The target is the molybdopterin synthase sulfur carrier subunit from Gammaproteobacteria.

Target sequence: MIRVFLPSQLDDYTDRVRELEMELSAEEGKLLVLADVIAELERRYKGVAFRIVDEHGNIRRHIAMFVGDTMVRTLDAPLTGNSRVQIVGALSGG

Starting minibinder sequence: SNEIAKFTVSEAAGLWQVTRSMIDFLEKKGIGEEDIKILSERLERFENGKLTKDDYKILRKVFAKVNEKYGDQLGFDEKLKKFLKSFIASN

Here is the predicted structure of the unmutated complex.
Amino acid sequence: MIRVFLPSQLDDYTDRVRELEMELSAEEGKLLVLADVIAELERRYKGVAFRIVDEHGNIRRHIAMFVGDTMVRTLDAPLTGNSRVQIVGALSGG
Amino acid sequence: SNEIAKFTVSEAAGLWQVTRSMIDFLEKKGIGEEDIKILSERLERFENGKLTKDDYKILRKVFAKVNEKYGDQLGFDEKLKKFLKSFIASN
């Protein structure tokens, strides 16, 4: 099970779900990647992917993603079926 | 020495959030040009796995300065405020 932790900025899209689990497997001969997690998030929560990734597939400037304890900079970062994914966003004040 | 700093996931996420958020706040207000430079350079090092122990100490000083002057305006939730307070107080 992949565990995913979501930032509060997504609350309106996820109905305030901030932690979830996914069961993902790669096709034979392929790696699970962070893009697979983002696709599953979008399947569950329509519109959420665009809040964290732009139309070019780049992680947005005000979003950071961690796989395990490592910050990753691209969606092709590899995962295992038991990876922990944390998505955080910068907080802005008034 | 200038050893690479090591973090738990919780520390790394908090460090990124505070740093990015302070940069964004200062840029939006049009203030703190030198602090923006210091924070931005360290954020880039952090994102590339190259933040050093000396960089950590520099971040602590700038976080304390910005928090003292602008803390009530940063818009941090209670979890991030607690992280920031703990980070400033650490050795």
């Amino acid at each position: 099970m992949i565990r995913v932790f979501l930032p509060s900025q997504l609350d309106d899209y996820t109905d305030r779900v901030r932690e979830l689990e996914m069961e993902l497997s790669a096709e034979e001969g392929k790696l699970l990647v962070l893009a697979d997690v983002i696709a599953e998030l979008e399947r569950r929560y329509k519109g959420v992917a665009f809040r964290i990734v732009d139309e070019h597939g780049n992680i947005r400037r005000h979003i950071a993603m961690f796989v395990g304890d490592t910050m990753v900079r691209t969606l092709d970062a590899p995962l295992t079926g038991n990876s922990r994914v944390q998505i955080v966003g910068a907080l802005s004040g008034g | 020495s200038n050893e690479i700093a090591k973090f738990t996931v919780s520390e790394a996420a908090g460090l990124w959030q505070v740093t990015r958020s302070m940069i964004d706040f200062l840029e939006k207000k049009g203030i703190g040009e030198e602090d923006i430079k210091i924070l931005s350079e360290r954020l880039e090092r952090f994102e590339n796995g190259k933040l050093t122990k000396d960089d950590y100490k520099i971040l602590r000083k700038v976080f304390a300065k910005v928090n003292e002057k602008y803390g009530d305006q940063l818009g941090f939730d209670e979890k991030l405020k607690k992280f920031l307070k703990s980070f400033i107080a650490s050795n």

Every structure and every effect on binding described here comes from computation rather than experiment.

Applied to the starting binder, D24S is predicted to be neutral for binding. On helix 1, D24 grazes the target's A90, while serine grazes its L91. Elsewhere, binder V9 gains contact with target F66, and binder K28 hydrogen-bonds to the backbone of target G94, without evident benefit. The starting design remains the incumbent, the best so far.

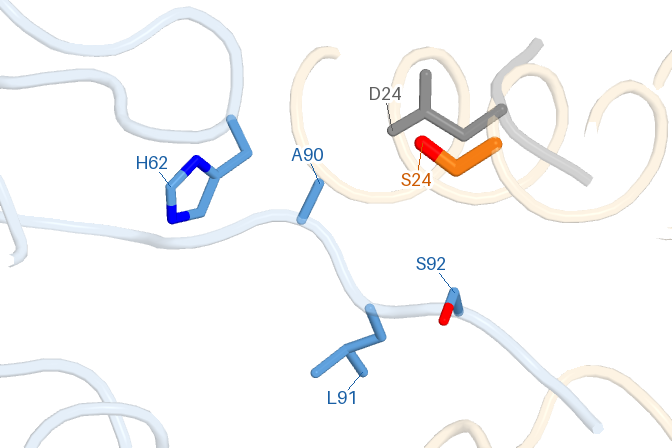
D24S is shown near target H62, A90, L91 and S92, with the old side chain gray, the new one orange and target residues blue. Throughout, dashed lines are the polar contacts of just the one model drawn; the text follows the consensus of the predictions, so the two can differ.

As for S21F, the binder is expected to end up binding worse. S21, on helix 1, hydrogen-bonds to the backbone of target L91. Phenylalanine rests against L91 but cannot make that bond, and binder F76 loses its own contact with L91. The ring probably costs more than it supplies, and serine stays.

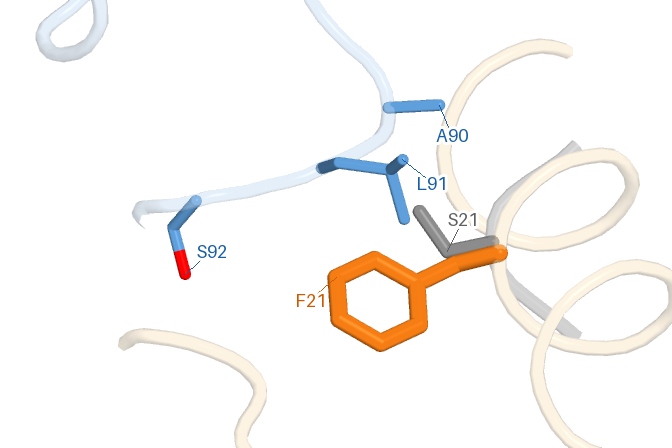
S21F is shown with target A90, L91 and S92.

When Q17I+D24N is applied, predicted binding strengthens. On helix 1, isoleucine keeps glutamine's contact with target V88 but gives up a hydrogen bond to the backbone of target G89. N24 gains one to the backbone of target L91, plausibly because its amide can donate hydrogen bonds, as aspartate cannot. Neither substitution can be credited alone, and both enter the incumbent.

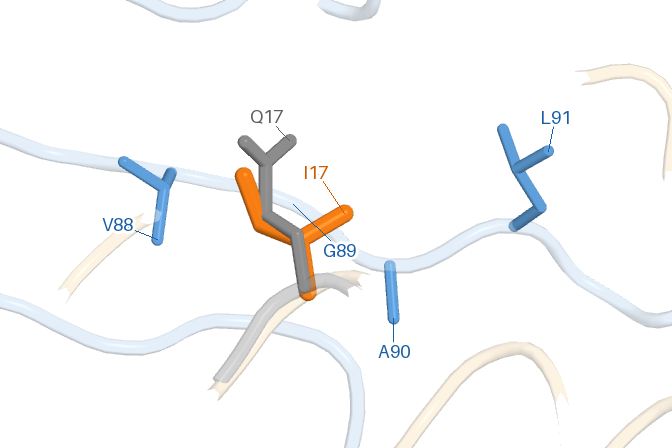
Q17I is shown with target V88, G89, A90 and L91.

Applied to this new incumbent, I17L is predicted to be detrimental. Leucine still meets target V88 and also reaches G89, while binder W16 loses its contact with that glycine. A new backbone hydrogen bond between binder E47 and target R73 does not compensate. Isoleucine, branching nearer the backbone, may fit better beside the tryptophan, and it is retained.

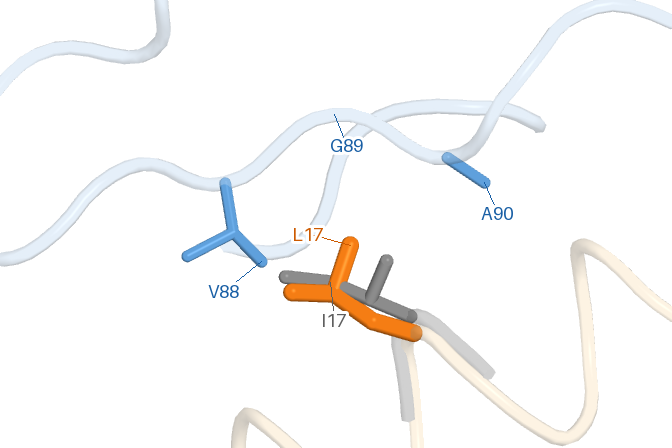
I17L is shown with target V88, G89 and A90.

With F63L, the modelled binder ends up binding better. Neither side chain at this helix 3 position touches the target consistently, so the contacts do not explain the gain. An effect on the binder's own packing is one possibility. L63 is carried forward.

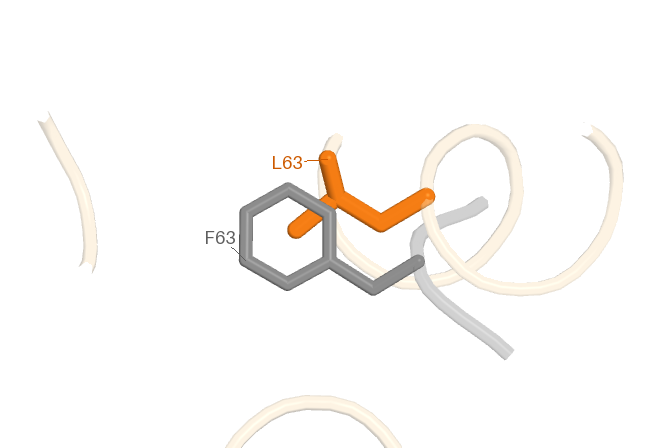
F63L is shown, with no target residue close enough to be drawn.

When W16H+S21Y is applied, binding is expected to weaken sharply. In the incumbent, W16 on helix 1 spreads across target H62, I63, A64, M71, V88, G89 and A90, while S21 touches target L91 and bonds to its backbone. The variant cannot be placed reliably on the target, so its contacts are unknown. Shrinking the broad indole and enlarging the serine could both contribute, and the pair is dropped.

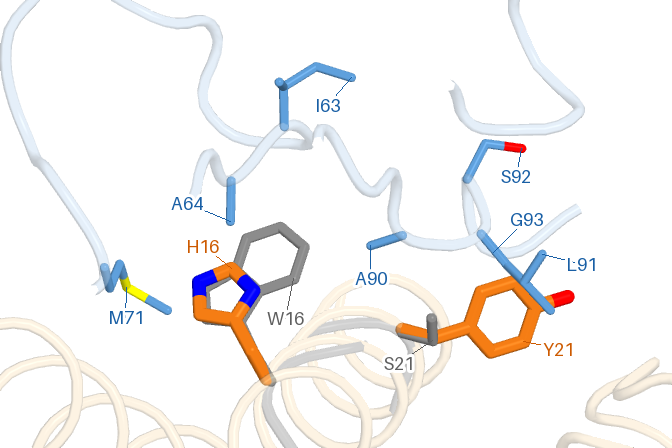
W16H+S21Y is laid onto the earlier design's pose, with target I63, A64, M71, A90, L91, S92 and G93.

Applied to the incumbent, E47R+F76W is predicted to harm binding. E47, on helix 2, lies against target M71 and R73, whereas arginine keeps only M71, perhaps because its positive charge disfavors R73. At loop position 76, tryptophan meets target L91 as phenylalanine does. The charge reversal is the more visible suspect, but the trial does not separate the two, and neither is kept.

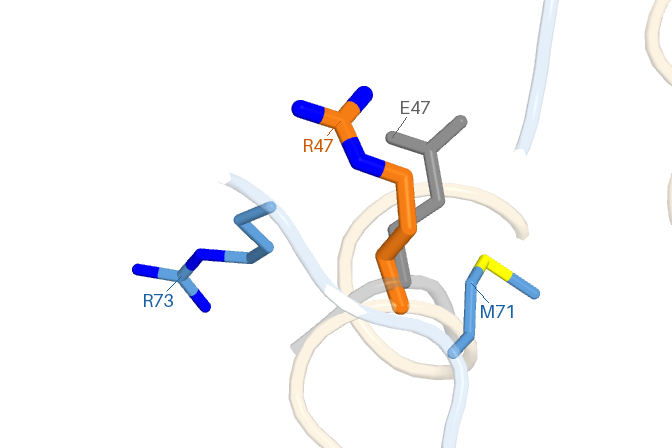
E47R is shown with target M71 and R73.

As for E27R+L80R, computed binding ends up worse. E27, on helix 1, forms a salt bridge with target R61. Arginine puts a like charge there instead, and binder R20 also loses its packing against R61. On helix 4, L80 brushes target L91, while R80 makes no lasting contact. Repulsion is a plausible cause, though L80R may contribute, and the incumbent stands.

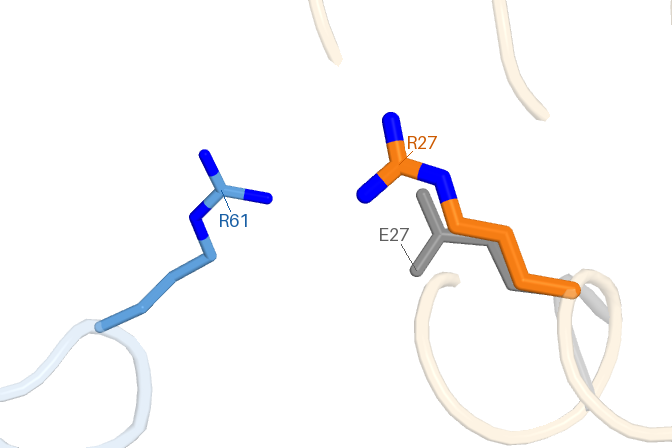
E27R is shown with target R61.

When G75I is applied, the hold on the target is predicted to weaken. Both residues only skim target L91, so the contacts offer no explanation. Glycine can adopt backbone angles that isoleucine disfavors, which may matter in this binder loop. G75 stays.

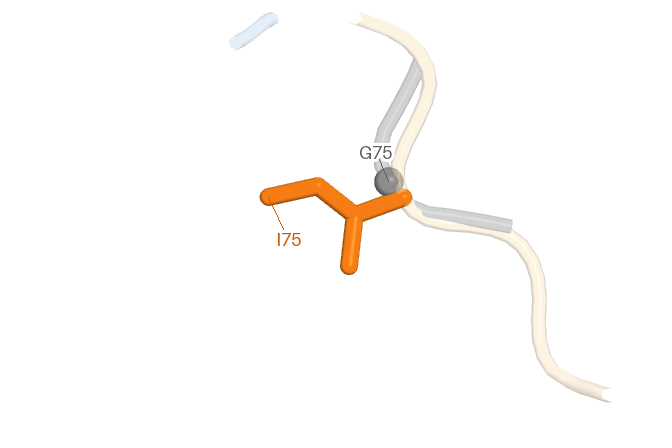
G75I is shown, with no target residue near enough to appear.

Applied to this binder, I23D is predicted to leave binding about the same. I23, on helix 1, makes only glancing contact with target R61, whereas aspartate forms a salt bridge with it. The attraction may be offset by the cost of stripping water from the charges, or by aspartate's poor fit to a helix. The substitution is not adopted.

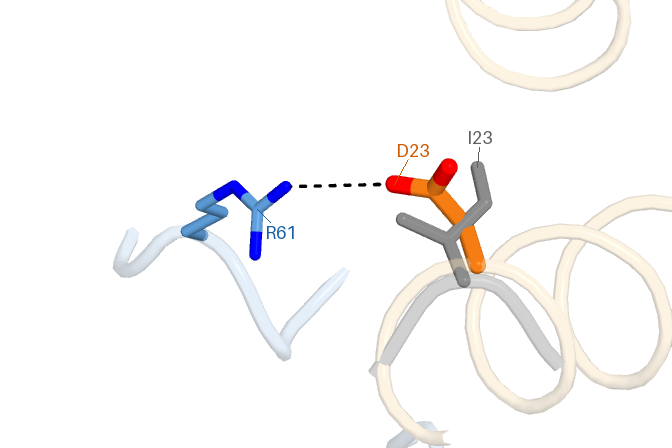
I23D is shown with target R61.

With E27W, the binder is expected to bind less well. The salt bridge to target R61 disappears, and tryptophan finds no stable partner. Binder R20 also loses its packing with R61, and binder F46 with target M71. Since no positive charge is introduced, losing the glutamate's pairing may be costly even without added repulsion. E27 is retained.

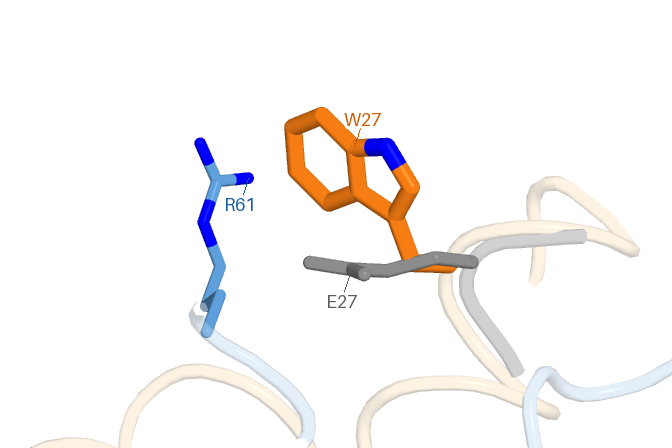
E27W is shown with target R61.

When I17T+E27Y is applied, modelled binding weakens. The smaller, more polar threonine only brushes target V88, G89 and A90, where isoleucine sits against V88, and tyrosine forfeits the salt bridge to target R61. Binder W16, R20 and F46 lose their packing with target G89, R61 and M71, respectively. Both substitutions plausibly hurt, and neither is carried forward.

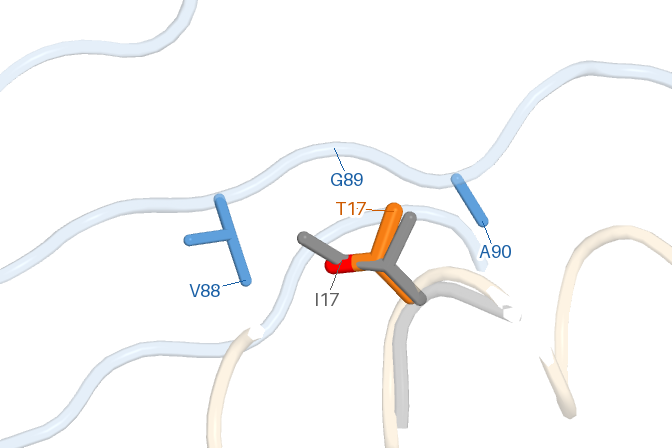
I17T is shown with target V88, G89 and A90.

Applied to the incumbent, A13M is predicted to benefit binding. Alanine, on helix 1, reaches only target F66, while methionine extends to Q86 and V88 as well. Its long, flexible, nonpolar side chain probably covers the target's strands more fully, outweighing a lost contact between binder F46 and target M71. M13 joins the incumbent.

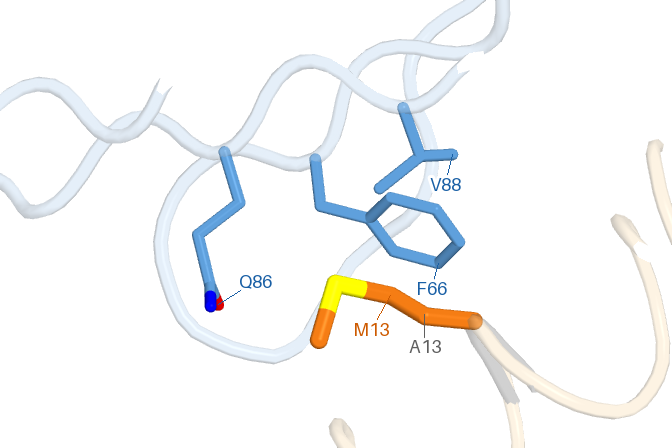
A13M is shown with target F66, Q86 and V88.

As for M13I+K79E, the binder is expected to bind about as well as before. Isoleucine preserves the contacts with target F66, Q86 and V88, and position 79 on helix 4 has no persistent target contact with either charge. This suggests that position 13 accepts more than one sizeable hydrophobic residue. The incumbent keeps M13 and K79.

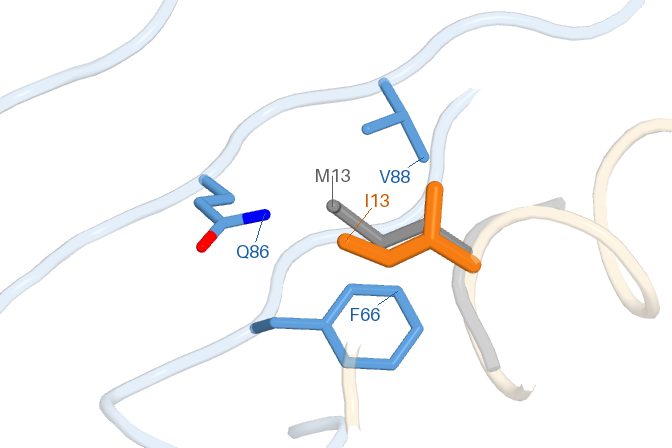
M13I is shown with target F66, Q86 and V88.

When K28S is applied, predicted binding persists essentially unchanged. K28, on helix 1, lies along the target's terminal G93 and G94. Serine keeps the contact with G93 and hydrogen-bonds to the backbone of G94, apparently an even trade. K28 stays.

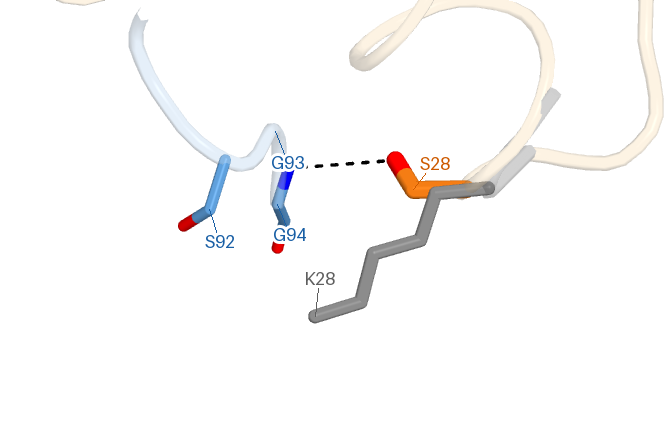
K28S is shown with target S92, G93 and G94.

Applied to this binder, A12I+W16F is predicted to be detrimental. On helix 1, I12 meets target F66 just as alanine does. F16 retains target H62, I63, A64 and M71 but no longer reaches V88, G89 or A90. The smaller ring probably fails to span both stretches of the target, although A12I could share the responsibility. Both are discarded.

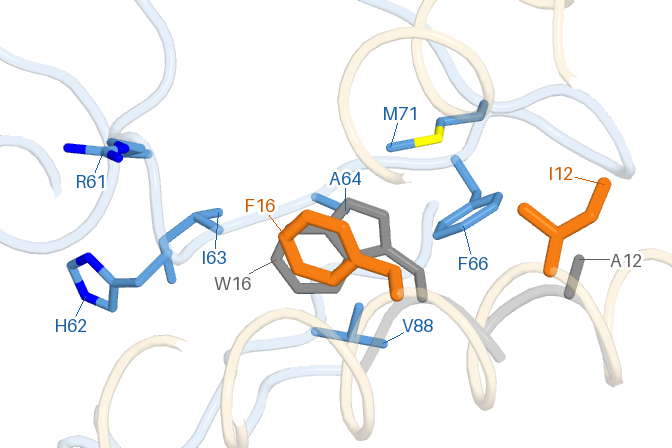
A12I+W16F is shown with target R61, H62, I63, A64, F66, M71 and V88.

The best design overall carries A13M+Q17I+D24N+F63L and is predicted to bind far better than the starting binder.

Final sequence: SNEIAKFTVSEAMGLWIVTRSMINFLEKKGIGEEDIKILSERLERFENGKLTKDDYKILRKVLAKVNEKYGDQLGFDEKLKKFLKSFIASN

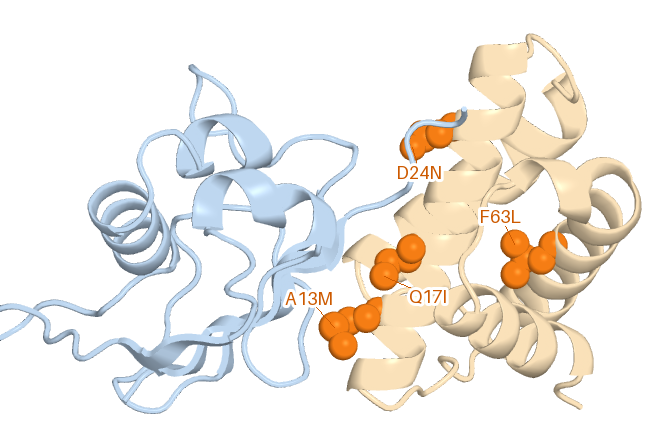
The whole final complex is shown with the target pale blue, the binder pale orange and the side chains that differ from the start as orange spheres.

The predictions favor a binder whose helix 1 lays a hydrophobic face over the target's strands around A64, F66 and V88. Binder W16 is its center, and both variants with a smaller ring there fare worse, though each carries a second substitution. Position 13 favors a nonpolar side chain larger than alanine, such as methionine or apparently isoleucine, while position 17 prefers isoleucine to leucine. Binder V9 and A12 add further cover on target F66.

Along the target's tail, the predictions favor compact polar side chains that bond to the backbone, as binder S21 and N24 do at target L91, with binder F76 resting on the same leucine. Position 28 accepts lysine or serine. Facing the target's arginines, the favored binder residues are E47 and N48 beside R73, and E27, which pairs with R61 in earlier incumbents although that bridge is not among the final design's main contacts. Away from the main interface, the binder does better with L63 and G75, for reasons the contacts do not reveal.

The modelled results argue against aromatic bulk at binder position 21, against replacing E27 with aromatic or basic residues and, less certainly, against a positive charge at position 47. They also show that an extra salt bridge or hydrogen bond need not improve predicted binding.